Researcher: A loop tryptophan, just ahead of a pair of cysteines, marks this site on a thioredoxin family protein from the Terrabacteria group.

The target is: MKIVKISAIWCGGCLVMNKVWENIKRNYPSIEIISLDFDMDSEEVEKYNVGEILPVTIFYKNDNEVKRINGEVKEQVLIDVIEELK

The starting minibinder, of 79 residues, is: SRRAMVEKLLSSLRAKFKKNPVLLDDPDLARQYIELDNFLVDILENKDDDEISDEEVRRAQAMHKEIMAKVREIVRANQ

This is the structural model for those sequences.
Amino acid sequence: MKIVKISAIWCGGCLVMNKVWENIKRNYPSIEIISLDFDMDSEEVEKYNVGEILPVTIFYKNDNEVKRINGEVKEQVLIDVIEELK
Amino acid sequence: SRRAMVEKLLSSLRAKFKKNPVLLDDPDLARQYIELDNFLVDILENKDDDEISDEEVRRAQAMHKEIMAKVREIVRANQ
């Protein structure tokens, strides 16, 4: 399983989720998590066709996108998706 | 901390324009870059962390967002 998360320094919801991602990384150390900055990694971010709503969290299984979440969510929402996709 | 956020905004701003110096050929973007760079430097030179207000951080974040939106617009127009 791979997760791509897209955030920005100016994004309030992204900042709120920093602690959530710390907990996810600690509890799921085997998950590959790729963090992209919407502004600094703009060329790579174009490949994911994100709108203007941040953060964006994209779940991959066997190199296929299987789930996408736009906007701030509670930690349990991410955990539920991870457990469903394991 | 609020000071750490201001430092991050400044380093991010400078790094983007260092990688893409032709962006400063746009006069409005150059003005916005200078305005934000000066605002951030003034905070860091003159204020301790507890002297930096939430309003100053929110203003800096809004200016950063606006500059980066303009950068994206220019880059897409040149593709």

How do they meet?

Modeller: All structures and binding effects here are computed rather than measured. From binder helix 1, Met5, Lys8 and Leu9 gather around target Ile9, while Lys16 reaches target Asp39, Met40 and Ser42. From helix 4, Gln61 and Lys65 rest against the target's tryptophan, Trp10, and Arg72 and Arg76 form salt bridges with target Asp39 and Glu46.

Researcher: Does L9M leave binding unchanged?

Modeller: No, predicted binding drops sharply. Binder Leu9 sits against target Ile9, and with methionine there is no reliable placement of the binder. The branched leucine may fit these particular surroundings better than a longer, flexible chain. The start remains the parent, the best design so far.

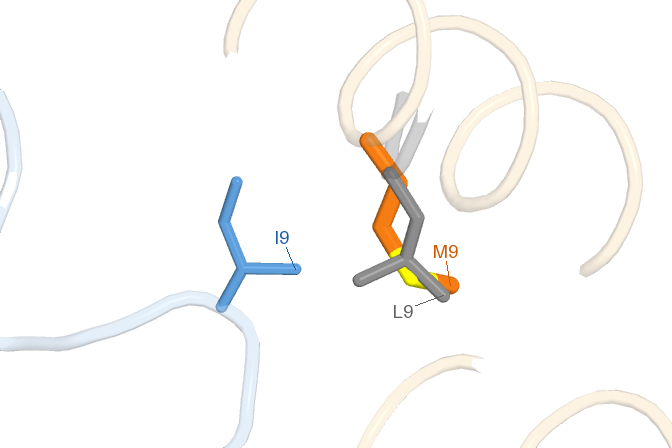
L9M beside target Ile9, with the old side chain gray, the new one orange and the target blue. Throughout, dashed lines are the polar contacts of just the one model drawn; the text counts only contacts that most of the models share.

Researcher: Is binding diminished in the L9K+K16Y+K65Q+M68W design?

Modeller: Yes, it is predicted to be greatly diminished, with no dependable pose. Lys9 puts a charge where leucine met target Ile9, and Tyr16 replaces a lysine hydrogen-bonded to target Ser42 and the Asp39 backbone. On helix 4, Gln65 shortens the chain beside target Trp10 and Trp68 adds bulk near Asp39. Any of these could contribute.

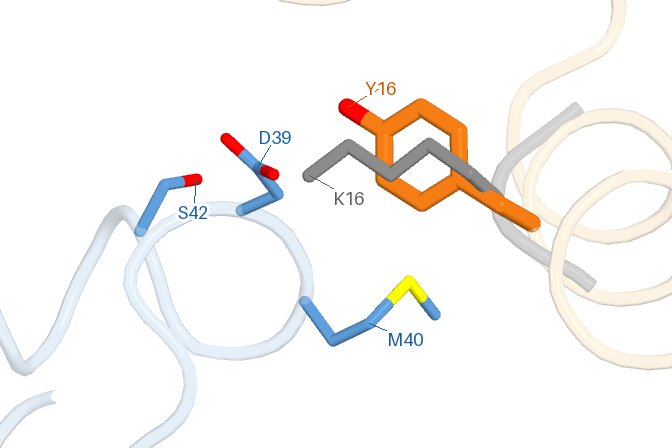
K16Y, laid onto the parent's pose, with target Asp39, Met40 and Ser42.

Researcher: Does L9M+A15Q+E66D weaken or strengthen the grip?

Modeller: It weakens the modelled grip and leaves the pose uncertain. Ala15 on helix 1 only grazes target Met40, and Glu66 on helix 4 has no lasting partner. Replacing Leu9 beside target Ile9 is the likeliest cause, given its effect alone, although this loss is smaller.

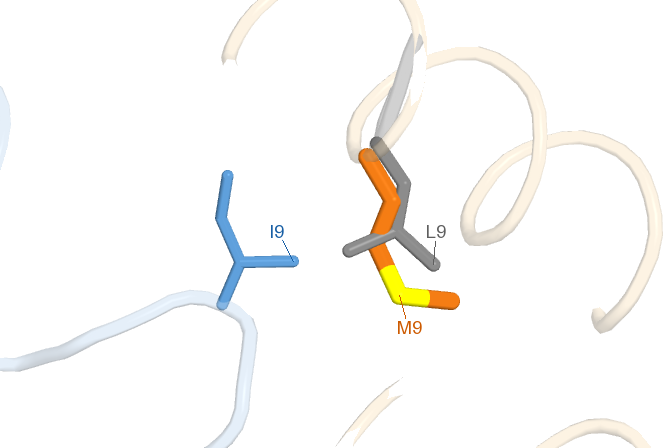
L9M with target Ile9.

Researcher: Does M5V+K8A+A15Q make it bind better?

Modeller: Yes, predicted binding goes up, and this becomes the parent. All three are on helix 1. Val5 keeps methionine's contact with target Leu15 but leaves Ile9, Ala8 meets Ile9 as lysine did, and Gln15 still only brushes Met40. Smaller, uncharged side chains may settle more easily against that hydrophobic patch, but no edit can be credited separately.

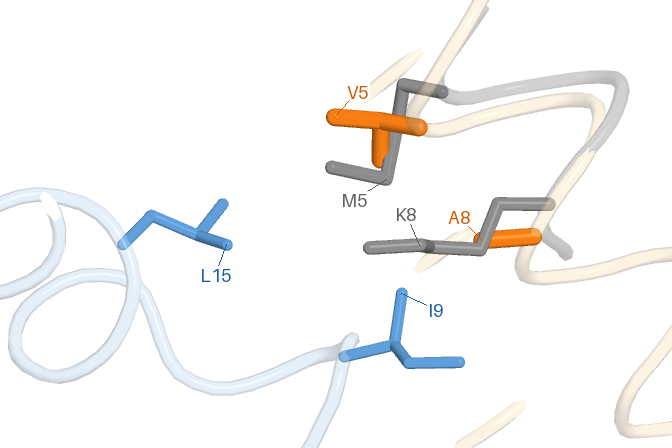
M5V+K8A with target Ile9 and Leu15.

Researcher: Tell me plainly whether E66D helps or harms.

Modeller: Neither, really, by prediction, so the parent stays. This helix 4 residue keeps its charge and loses a methylene, and neither acid holds on to the target.

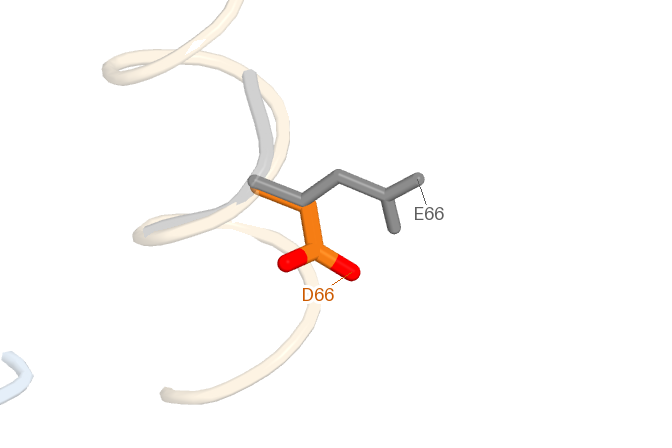
E66D, with no target residue near enough to draw.

Researcher: Compare D50E with the parent: which binds more tightly?

Modeller: Neither; they are computed to be about equivalent, and the edit is not kept. Position 50 lies in a binder loop, where the longer acid finds no more of a target partner than the shorter one.

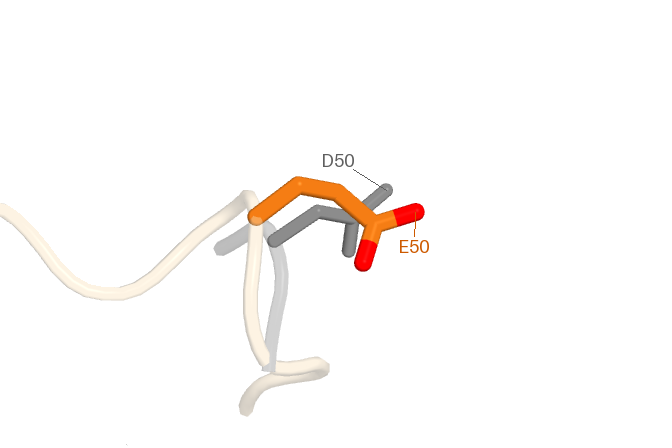
D50E, with no target residue within drawing range.

Researcher: Does L9M+E35D+Q61M leave binding as it is?

Modeller: No, predicted binding falls a long way. Gln61 on helix 4 hydrogen-bonds to the backbone of target Ile9. Methionine cannot, though it retains Trp10 and adds Leu15. Binder Met9 still meets Ile9, His64 gains contact with Trp10, and position 35 on helix 3 stays out of the interface. In this pose, the added packing may not repay the lost hydrogen bond.

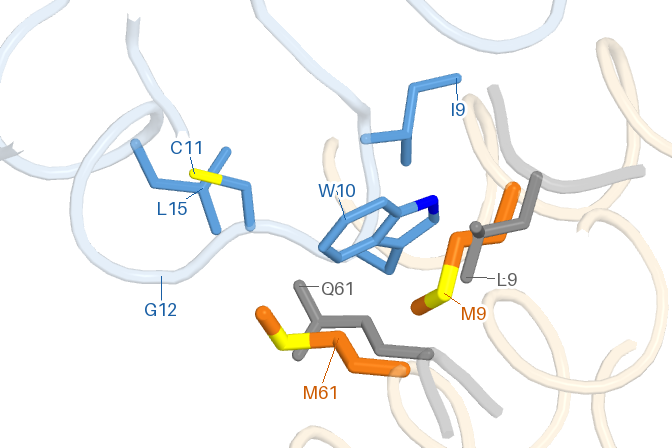
Q61M+L9M with target Ile9, Trp10, Cys11, Gly12 and Leu15.

Researcher: Is binding reduced with S12A+V22I+Q32E?

Modeller: No, it is expected to stay about the same, and the parent stands. Ser12 on helix 1 skims target Ile9 and Met40, whereas alanine, lacking the hydroxyl, settles against Met40 without evident benefit to this design. Positions 22 and 32, on helices 2 and 3, engage the target neither before nor after.

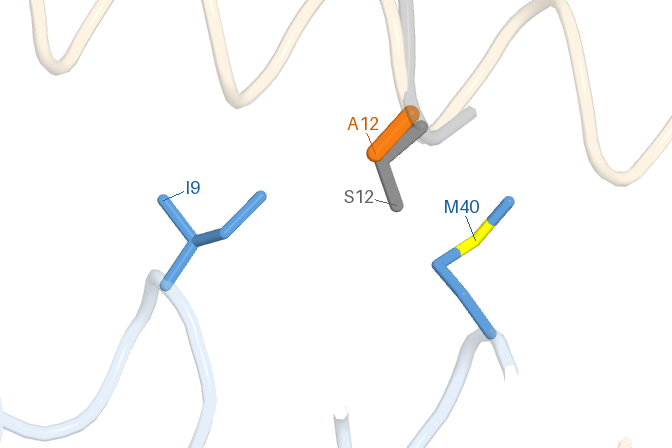
S12A with target Ile9 and Met40.

Researcher: Would E7R+S12A+Q15M+D54V loosen or tighten the hold?

Modeller: It loosens the predicted hold. Ala12 and Met15 on helix 1 both turn glancing contacts into packing against target Met40, so the contacts don't explain the loss. Binder positions 7 and 54 remain outside the interface, though removing two acids and adding an arginine could affect the binder's own helices.

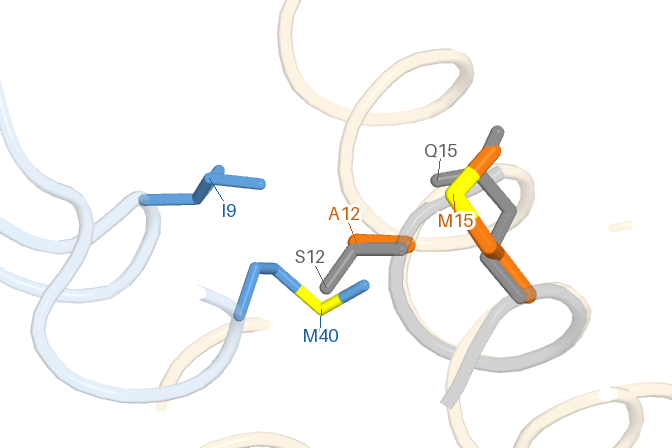
S12A+Q15M with target Ile9 and Met40.

Researcher: Quick question: does L9M+S12A+Q61M+H64L improve binding?

Modeller: Yes, computed binding rises, and all four edits enter the parent. His64 on helix 4 only grazed target Trp10 and Asp39, whereas leucine lies against both Ile9 and Trp10. The binder shifts: Ala12 now meets target Ile9, Met9 leaves it to brush Leu15, and Met61 reaches Gly12, without glutamine's hydrogen bond.

Elsewhere, binder Ala8 moves from Ile9 to Leu15, and Arg72 leaves target Phe38. Binder Lys16 trades its Asp39 backbone bond for Ile9 packing and a salt bridge to target Asp37. Leu64 may encourage a pose that accommodates the methionines seen in earlier losses, but its effect is not isolated.

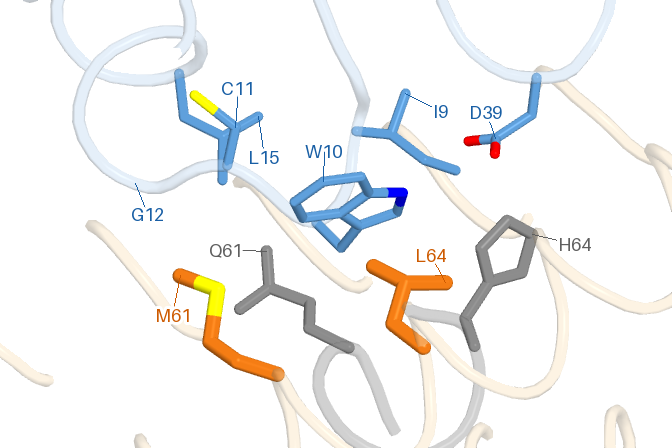
Q61M+H64L with target Ile9, Trp10, Cys11, Gly12, Leu15 and Asp39.

Researcher: Plainly, does V5M help or harm?

Modeller: It helps predicted binding and is carried forward. In the shifted pose, Val5 on helix 1 hardly reaches target Leu15, while the longer methionine covers both Gly12 and Leu15. This reverses an edit from an earlier gain, suggesting that the preferred length depends on how the helix sits.

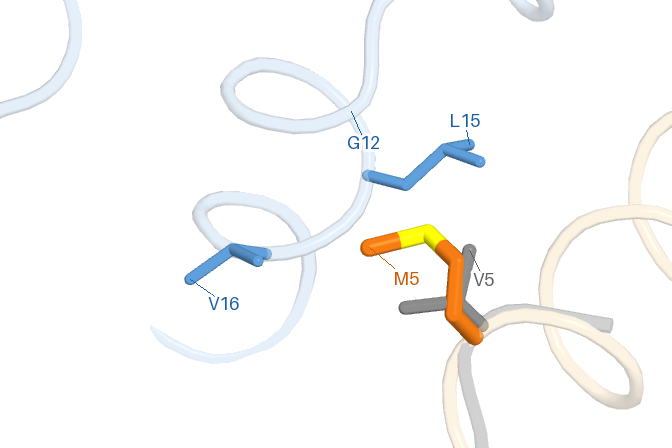
V5M with target Gly12, Leu15 and Val16.

Researcher: Which binds more tightly, A12G+L64F+K65Q+Q79D or the parent?

Modeller: The parent, by a wide predicted margin. Binder Gly12 gives up target Ile9 and merely skims Met40. Phe64 keeps Ile9 and Trp10 and adds Asp39, Gln65 stays on Trp10, and the terminal Asp79 loses a faint contact with target Glu43.

The pose moves too. Binder Lys16 regains hydrogen bonds to Ser42 and the Asp39 backbone, and Met68 gains Met40, but Met5, Ala8 and Lys16 lose target Gly12, Leu15 and Ile9 respectively. Flexible glycine or bulky phenylalanine may be unseating helix 1.

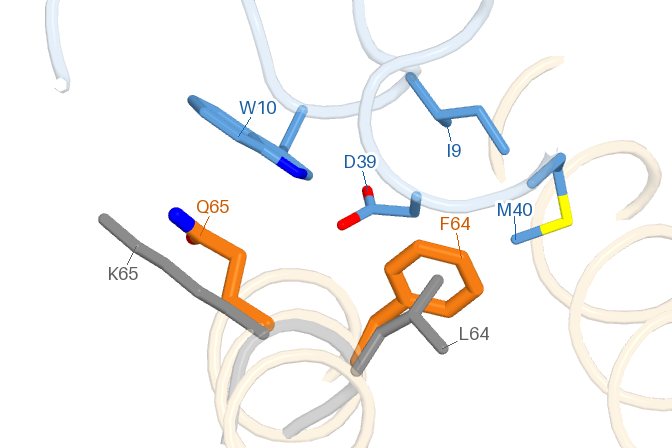
L64F+K65Q, with the old binder laid onto the new pose, beside target Ile9, Trp10, Asp39 and Met40.

Researcher: Is binding unchanged by V71L?

Modeller: No, modelled binding goes down steeply. Both side chains reach from helix 4 to target Met40. With leucine, binder Met68 also meets Met40, but Met61 slides from target Trp10 to Gly12, and Ala8 loses Leu15. One extra carbon and different branching seem enough to disturb packing far along the interface.

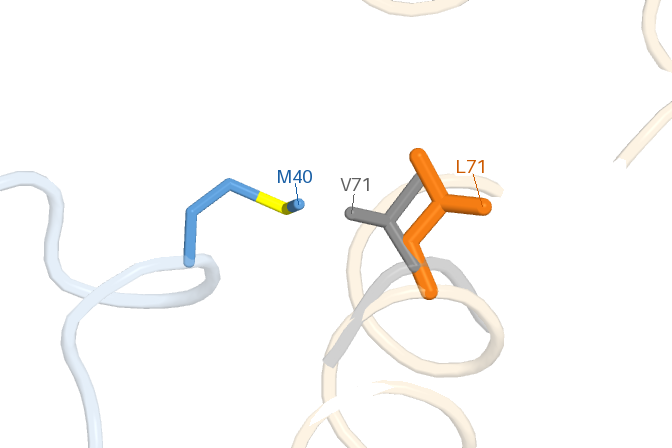
V71L with target Met40.

Researcher: Does L64F+K65M+R76Y diminish binding?

Modeller: Yes, severely in the prediction, and no trustworthy pose emerges. Arg76 on helix 4 hydrogen-bonds to target Ser42, leans on Glu43 and forms a salt bridge with Glu46, which neutral tyrosine cannot do. The other edits alter two of target Trp10's partners, so the cause may lie at either site.

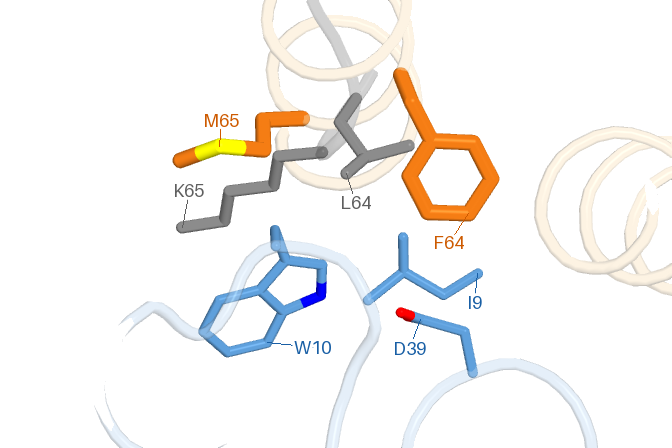
L64F+K65M with target Ile9, Trp10 and Asp39.

Researcher: Is the grip weaker or stronger with L64M+K65P+M68I?

Modeller: Far weaker, as modelled, with the binder's position unresolved. All three parent residues touch target Trp10, and Leu64 and Met68 also cover Ile9. Proline lacks the backbone hydrogen that a helix needs and may kink helix 4 here, though the reshaped side chains around it could also matter.

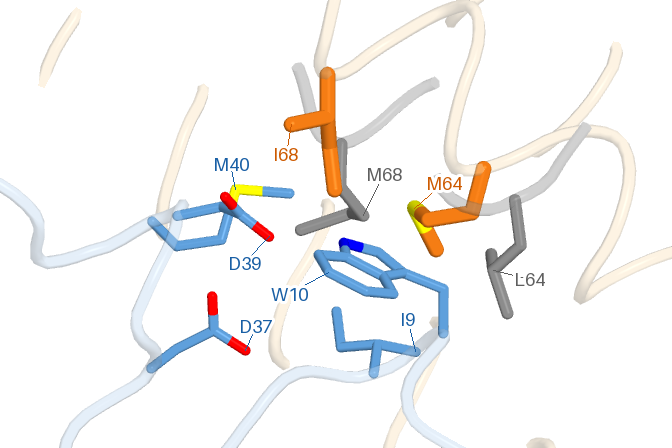
M68I+L64M with target Ile9, Trp10, Asp37, Asp39 and Met40.

Researcher: Does A12R give better binding?

Modeller: No, it is predicted to bind much worse. Arginine keeps alanine's contact with target Ile9 and extends to Leu15, while Met5, also on helix 1, loses target Gly12. A long, charged side chain probably crowds this hydrophobic spot, even though it touches more of the target.

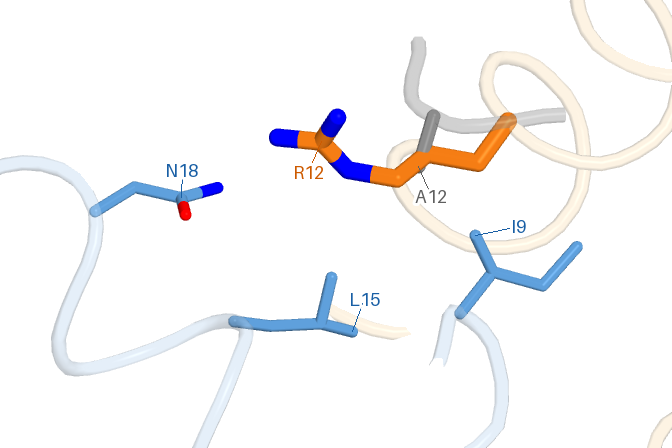
A12R with target Ile9, Leu15 and Asn18.

Researcher: Tell me whether L13I+L64E+R72K helps or harms.

Modeller: It harms predicted binding badly, leaving no credible pose. Glu64 puts an acid where leucine covered target Ile9 and Trp10, which is probably costly. Lys72 keeps the charge but lacks the broad guanidinium of an arginine that pairs with target Asp39 and rests on Ser42. Leu13 on helix 1 only skirted Ile9, but the effects cannot be separated.

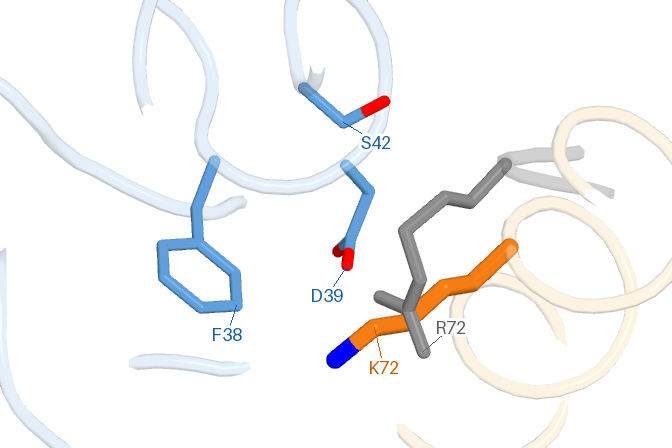
R72K with target Phe38, Asp39 and Ser42.

Researcher: Set K16Q+M68A+A69S beside the parent: which holds tighter?

Modeller: The parent is predicted to. Gln16 still touches target Ile9, but loses Met40 and replaces the Asp37 salt bridge with a hydrogen bond. On helix 4, Ala68 keeps Trp10 and Asp39 but falls short of Ile9, and Ser69 loses a slight touch on Asp39. Binder Arg72 gains a hydrogen bond to the target's Phe38 backbone, while Ala8 leaves Leu15. Thinner packing and the missing charge pair plausibly outweigh that gain.

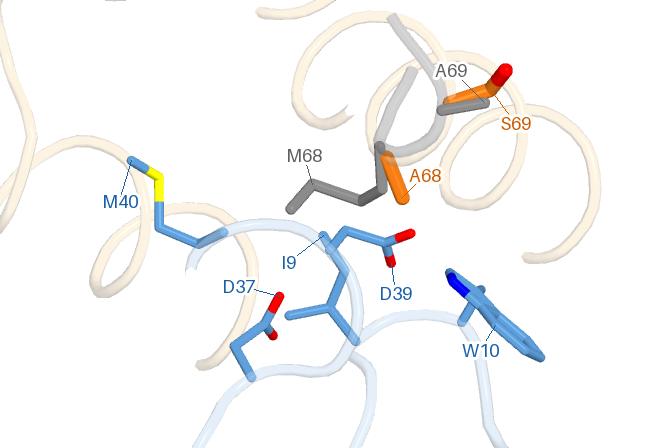
M68A+A69S with target Ile9, Trp10, Asp37, Asp39 and Met40.

Researcher: Which design is best overall?

Modeller: The one carrying K8A+L9M+S12A+A15Q+Q61M+H64L, with Met5 restored. It is predicted to bind far better than the start, and its interface is modelled with confidence.

Its sequence is: SRRAMVEAMLSALRQKFKKNPVLLDDPDLARQYIELDNFLVDILENKDDDEISDEEVRRAMAMLKEIMAKVREIVRANQ

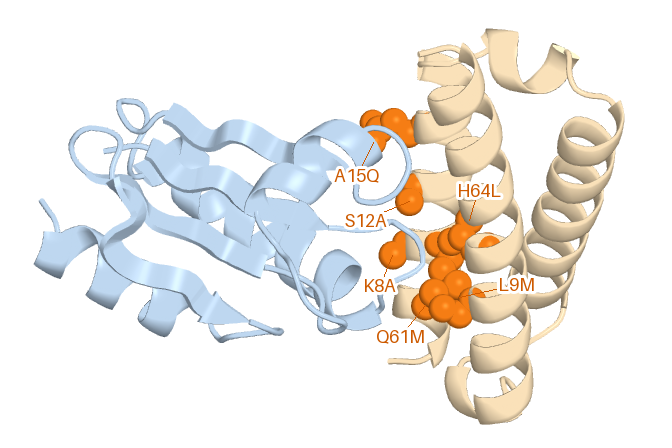
The whole final complex, with the target pale blue, the binder pale orange and side chains that differ from the start as orange spheres.

Researcher: What does this target want from a binder?

Modeller: The predictions favor nonpolar cover for target Ile9, Trp10 and Leu15. On binder helix 1, that means a long methionine at 5 in the final pose and small alanines at 8 and 12. On helix 4, Leu64 and Met68 span Ile9 and Trp10, with Met61 and Lys65 also against the tryptophan. Met9 and Met61 are favored only in combination with Ala12 and Leu64. Target Met40 is met by binder Val71, Val75, Asn20 and Lys16.

The target's acids are paired with positive side chains: binder Lys16 with Asp37, Arg72 with Asp39, and Arg76 with Glu46. Conservative acid swaps outside the interface make little difference.

The clearest things to avoid, from single edits, are arginine at 12, leucine at 71, and methionine at 9 alone in the starting design. Less directly, from combined edits, the predictions disfavor an acid or phenylalanine at 64, glycine at 12, proline within helix 4, trimming Met68, and giving up the salt bridges.